Antibody variants against the RNA-binding protein KhpA

The target is KhpA, an RNA-binding protein from Actinomycetes: MLAQAVEHLIKNIVDFPDDVSVRSHENARGELLRVRVNPEDIGRVIGRNGRTANAVRTVAQAISDHKIRVDIMDVRR

The starting antibody Fv is: VH: EVQLVQSGAEVKKPGSSVKVSCKASGGTFSNSAFSWVRQAPGQGLEWMGGIMLIFDDANYAQKFQGRVTITADESTSTAYMELSSLRSEDTAVYYCARATGGSASGFIEPPSWGQGTLVTVSS VL: NFMLTQPHSVSESPGKTVTISCTRSSGSIGDDYIYWYQQRPGSAPTTVIYRDTERPSGVPDRFSGSIDSSSNSASLTISGLKTEDEADYYCQSVDVYNDRFVFGGGTKLTVL

All structures and binding effects described here are computed predictions, and none has been measured.

Round 1 tries H:A58T, and the binder bearing it is predicted to hold the target about as well as the parent, the best design so far. (H: and L: mark the binder's heavy and light chains, target residues have no prefix, and each chain is numbered sequentially.) This CDR-H2 position hydrogen-bonds to R29 through its backbone, which threonine offers just as alanine does. The starting design remains the parent.

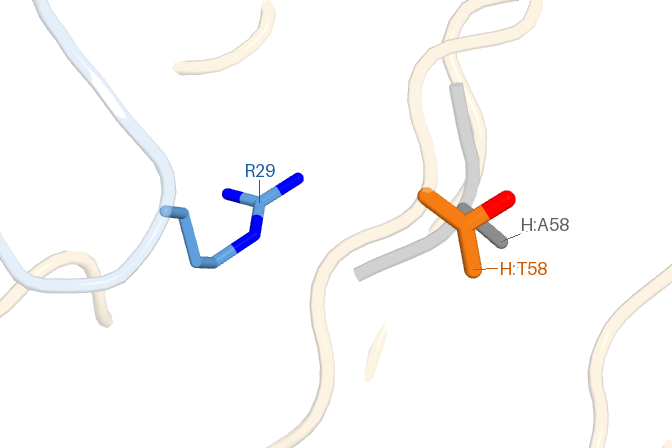
H:A58T beside R29, with the old side chain gray, the new one orange and target residues blue. The close-ups each come from a single predicted structure, whose polar contacts are dashed; a bond that most other predictions lack is treated as absent in the text.

Following H:S103G in round 2, the binder is expected to bind about as strongly as before. In CDR-H3, serine's hydrogen bond to D71 disappears, and glycine only grazes R57. That bond seems dispensable here, but the replacement is not kept.

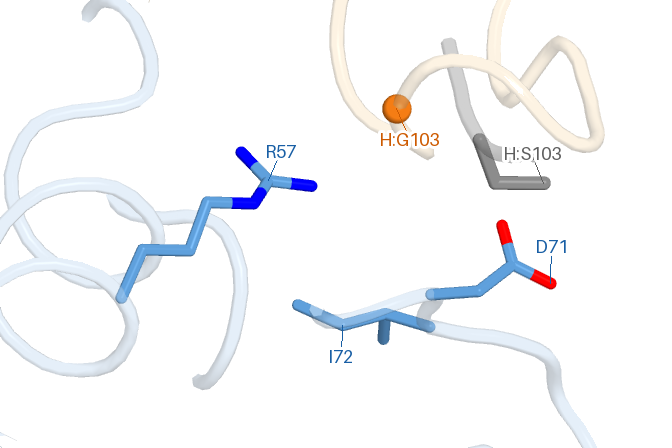
H:S103G with R57, D71 and I72.

In round 3, L:D31Y confers weaker predicted binding than the parent's. The backbone hydrogen bond from CDR-L1 to R34 survives, while H:N31 leaves N49 and H:D57 loses its salt bridge to R69. Removing a negative charge near arginine may also contribute. Aspartate stays.

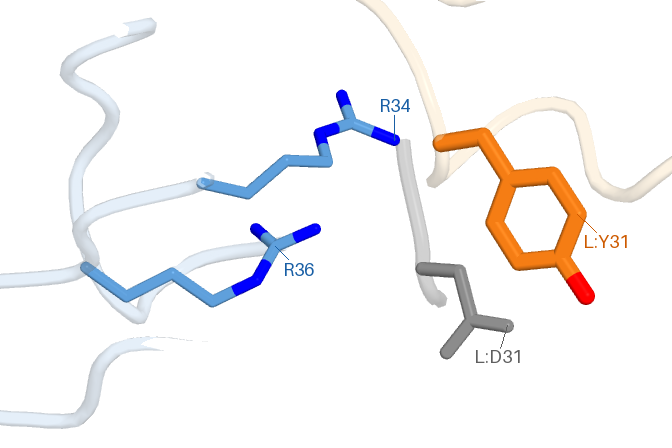
L:D31Y with R34 and R36.

The round 4 binder, bearing H:D57T/L:G30Q/L:Y33E, is predicted to stick far worse than the parent and is dropped. In the parent, H:D57 pairs with R29 and R69, the L:G30 backbone bonds to R77, and L:Y33 lies against M73 while hydrogen-bonding to D74. The variant cannot be placed reliably on the target, and no single replacement can be blamed.

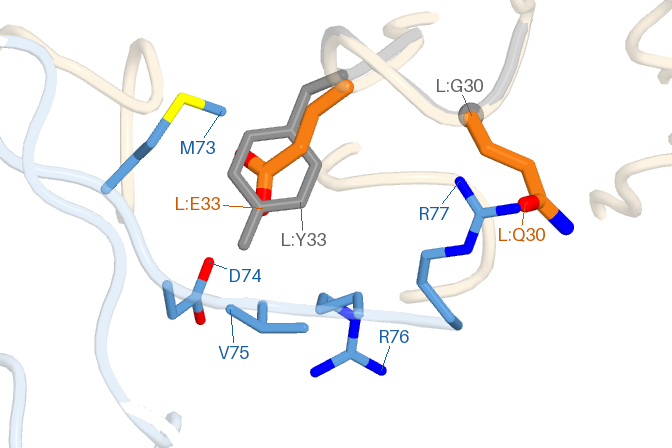
L:Y33E and L:G30Q laid onto the parent's pose, near M73, D74, R76 and R77.

After H:D57W/L:D52A/L:V96Y in round 5, modelled binding is weaker. H:W57 rests against R29 and R69 but cannot form aspartate's salt bridges. L:Y96 adds D71 to valine's contacts with L32 and R34, and neither L:D52 nor L:A52 steadily touches the target. Lost charge pairing is a plausible cause, though it is not isolated. The parent stands.

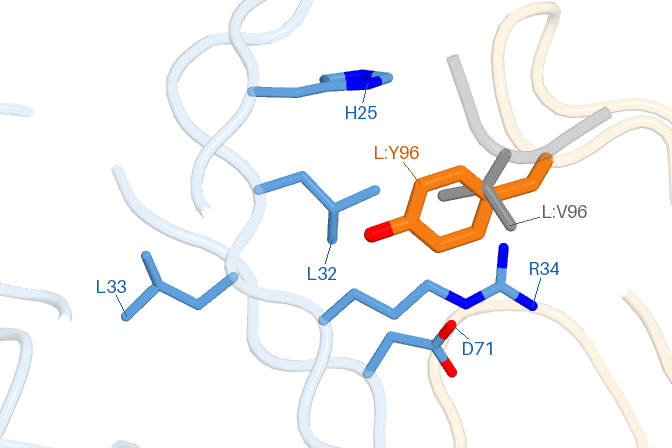
L:V96Y with target residues L32, R34 and D71.

Judged against the parent, H:I108T in round 6 brings essentially no change in predicted binding. Threonine meets the helix residue I46 as isoleucine does, so a smaller branched side chain apparently suffices. Isoleucine is retained.

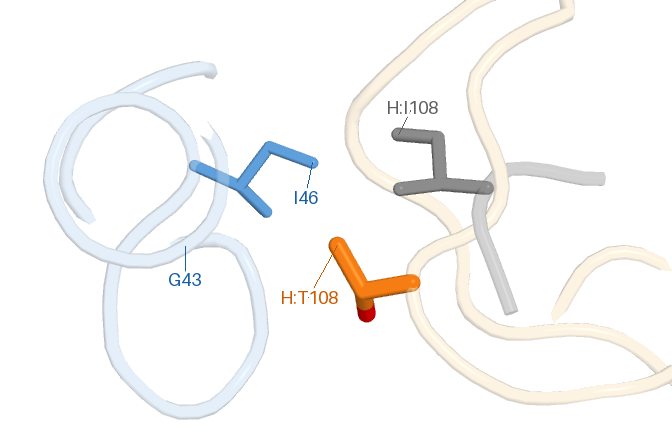
H:I108T near G43 and I46, with the old binder laid onto the new pose.

With L:D52Y in round 7, the binder is expected to grip the target far better than the parent. Aspartate at this CDR-L2 position has no steady partner, whereas tyrosine lies against M73 and R76. An aromatic ring suits both methionine and arginine's flat guanidinium group, which probably explains much of the gain. Elsewhere, H:N31 and H:I54 engage N54 and the H:G102 backbone bonds to R57, while contacts with N49, R69 and R77 are lost. This variant becomes the parent.

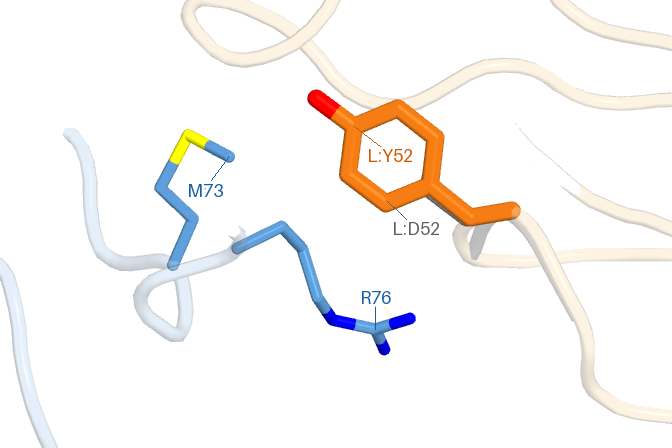
L:D52Y near M73 and R76, with the old binder laid onto the new pose.

Following L:G30L in round 8, the binder is predicted to bind more strongly. Glycine only brushes M73, while leucine settles against R76, plausibly extending the cover that L:Y52 gives this arginine. H:T100 also gains contact with N49. The replacement is carried forward.

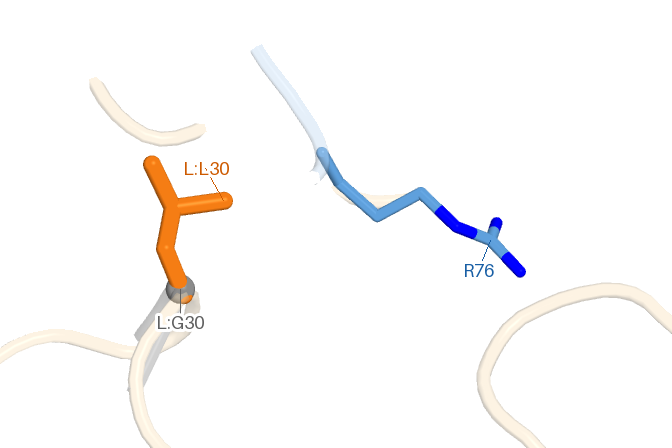
L:G30L with R76.

In round 9, L:D99S leaves computed binding about level with the parent's. This CDR-L3 aspartate forms salt bridges with R29 and R69, and serine offers just a hydrogen bond to R69. The bridges may be worth little, as is common when water competes for charged groups. The parent is unchanged.

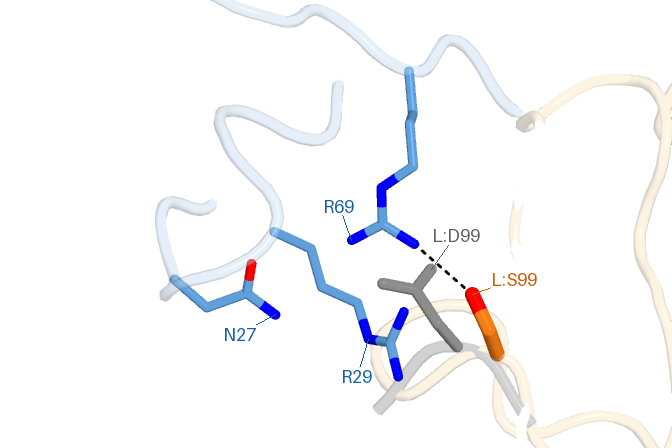
L:D99S with N27, R29 and R69.

The binder bearing H:D57E/L:Y52N/L:V96L in round 10 is predicted to stick far worse and is set aside. H:E57 adds salt bridges with R29 and R69 to the existing one with K67. L:L96 keeps D71 but trades target L32 for a backbone bond to N27. L:N52 loses M73 and hardly reaches R76. Given round 7, the missing ring is the likeliest cause, although the combination cannot prove it.

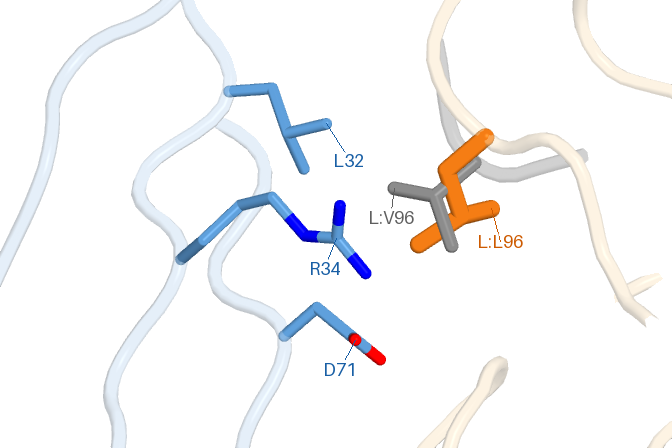
L:V96L with target residues L32, R34 and D71.

After H:G101R in round 11, expected binding is far weaker. This CDR-H3 glycine sits at the edge of contact with N54 and R57, and the variant yields no trustworthy bound arrangement. Arginine might crowd the helix, repel R57 or disturb a loop shape that needs glycine. Glycine stays.

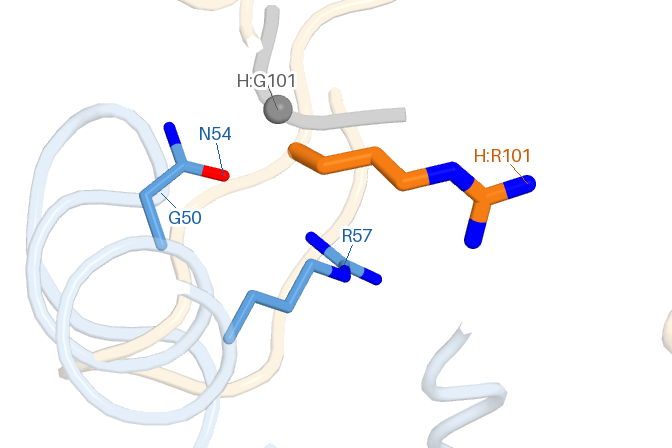
H:G101R laid onto the parent's pose, near G50, N54 and R57.

Compared with the parent, H:F55W in round 12 makes no appreciable difference to predicted binding. Phenylalanine leans on R57, and the larger tryptophan reaches R69 as well. Extra aromatic surface alone seems to add little, and it is not adopted.

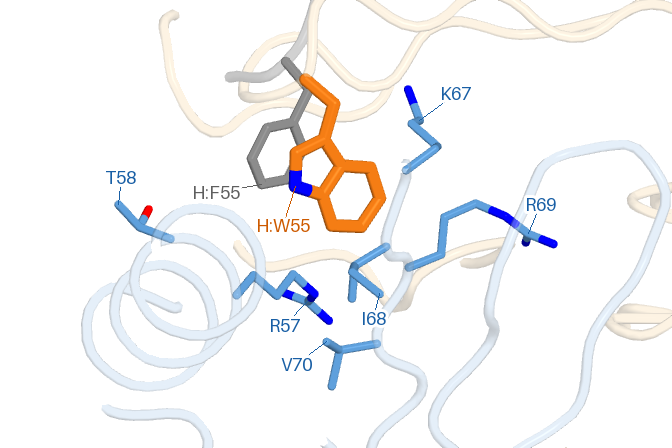
H:F55W with R57, R69, V70 and their neighbors.

Carrying L:Y33K in round 13, the binder is expected to hold far worse than the parent. Tyrosine covers M73 and D74 and hydrogen-bonds to both the backbone and side chain of D74. Lysine might seem a good partner for that aspartate, yet the variant has no dependable placement, suggesting that charge cannot stand in for the ring and hydroxyl. It is discarded.

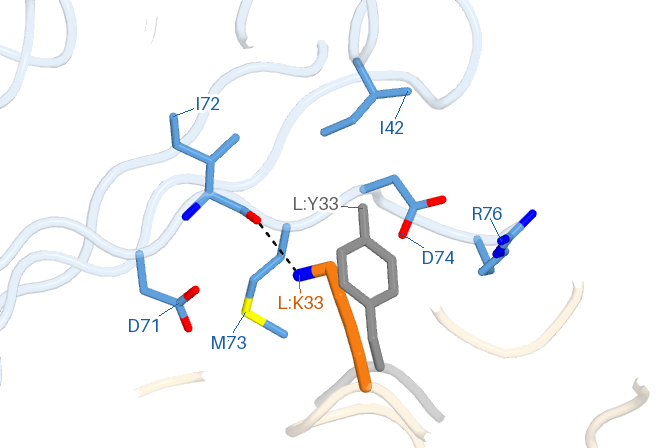
L:Y33K with I72, M73, D74 and their neighbors.

Following L:Y33V in round 14, the modelled binder binds far more weakly. Valine is short, lacks a hydroxyl and scarcely reaches M73, and the bonds to D74 vanish. The binder shifts, gaining a salt bridge from L:D31 to R36 but losing heavy-chain contacts with N54 and R57. Tyrosine apparently helps position the whole Fv, and it stays.

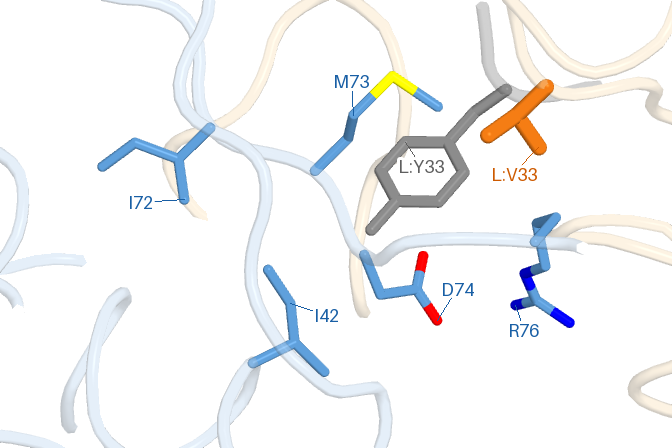
L:Y33V with I72, M73, D74 and their neighbors.

In round 15, H:F55Y/H:T100E/H:S103N confers improved predicted binding. H:Y55 keeps R57, adds R69 and hydrogen-bonds to the V70 backbone. H:E100 touches N49 as threonine does. Where H:S103 merely skims R57 and V70, asparagine hydrogen-bonds to R57, D71 and the I72 backbone. The new bonds to the target's strand may explain the gain, but no replacement is tested alone. All are carried forward.

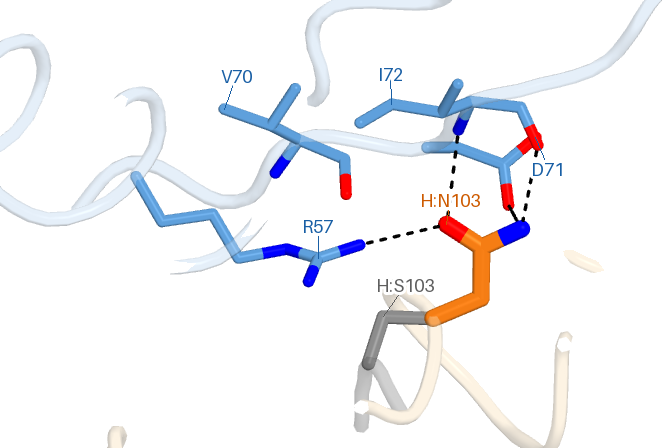
H:S103N with R57, V70, D71 and I72.

The best design overall combines H:F55Y/H:T100E/H:S103N with L:G30L/L:D52Y and is predicted to bind far better than the start, with a confidently modelled interface. Its sequence is: VH: EVQLVQSGAEVKKPGSSVKVSCKASGGTFSNSAFSWVRQAPGQGLEWMGGIMLIYDDANYAQKFQGRVTITADESTSTAYMELSSLRSEDTAVYYCARAEGGNASGFIEPPSWGQGTLVTVSS VL: NFMLTQPHSVSESPGKTVTISCTRSSGSILDDYIYWYQQRPGSAPTTVIYRYTERPSGVPDRFSGSIDSSSNSASLTISGLKTEDEADYYCQSVDVYNDRFVFGGGTKLTVL

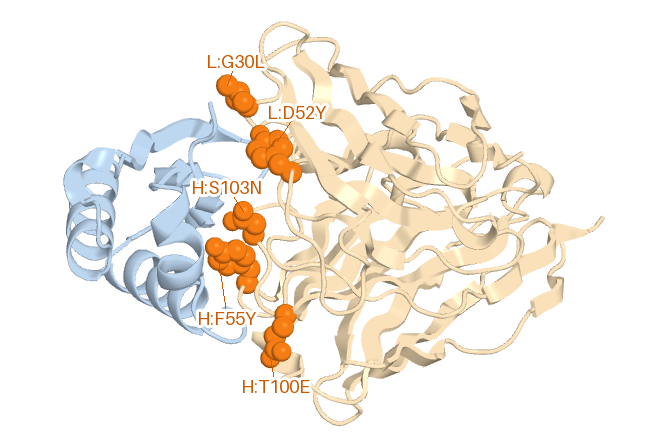
The final complex, with the target pale blue, the binder pale orange and side chains that differ from the start as orange spheres.

The predictions favor, most clearly, a light chain that covers the target from M73 to R77. That means tyrosine at L:33 to contact M73 and bond to D74, tyrosine at L:52 against M73 and R76, and leucine at L:30 against R76 and R77. In the heavy chain they favor an aromatic residue at H:55 beside R57, and the set of H:Y55, H:E100 and H:N103, whose tyrosine and asparagine bond to the strand from V70 to I72.

The predictions argue against lysine or valine at L:33, arginine in place of glycine at H:101 and tyrosine at L:31. Every combination that replaces H:D57 also fares worse, though that residue's own share is unknown. H:58, H:108 and L:99 tolerate the small polar residues tried. Although this site is rich in arginine, adding salt bridges is no sure route to better predicted binding, and well-placed rings and hydrogen bonds appear to count for more.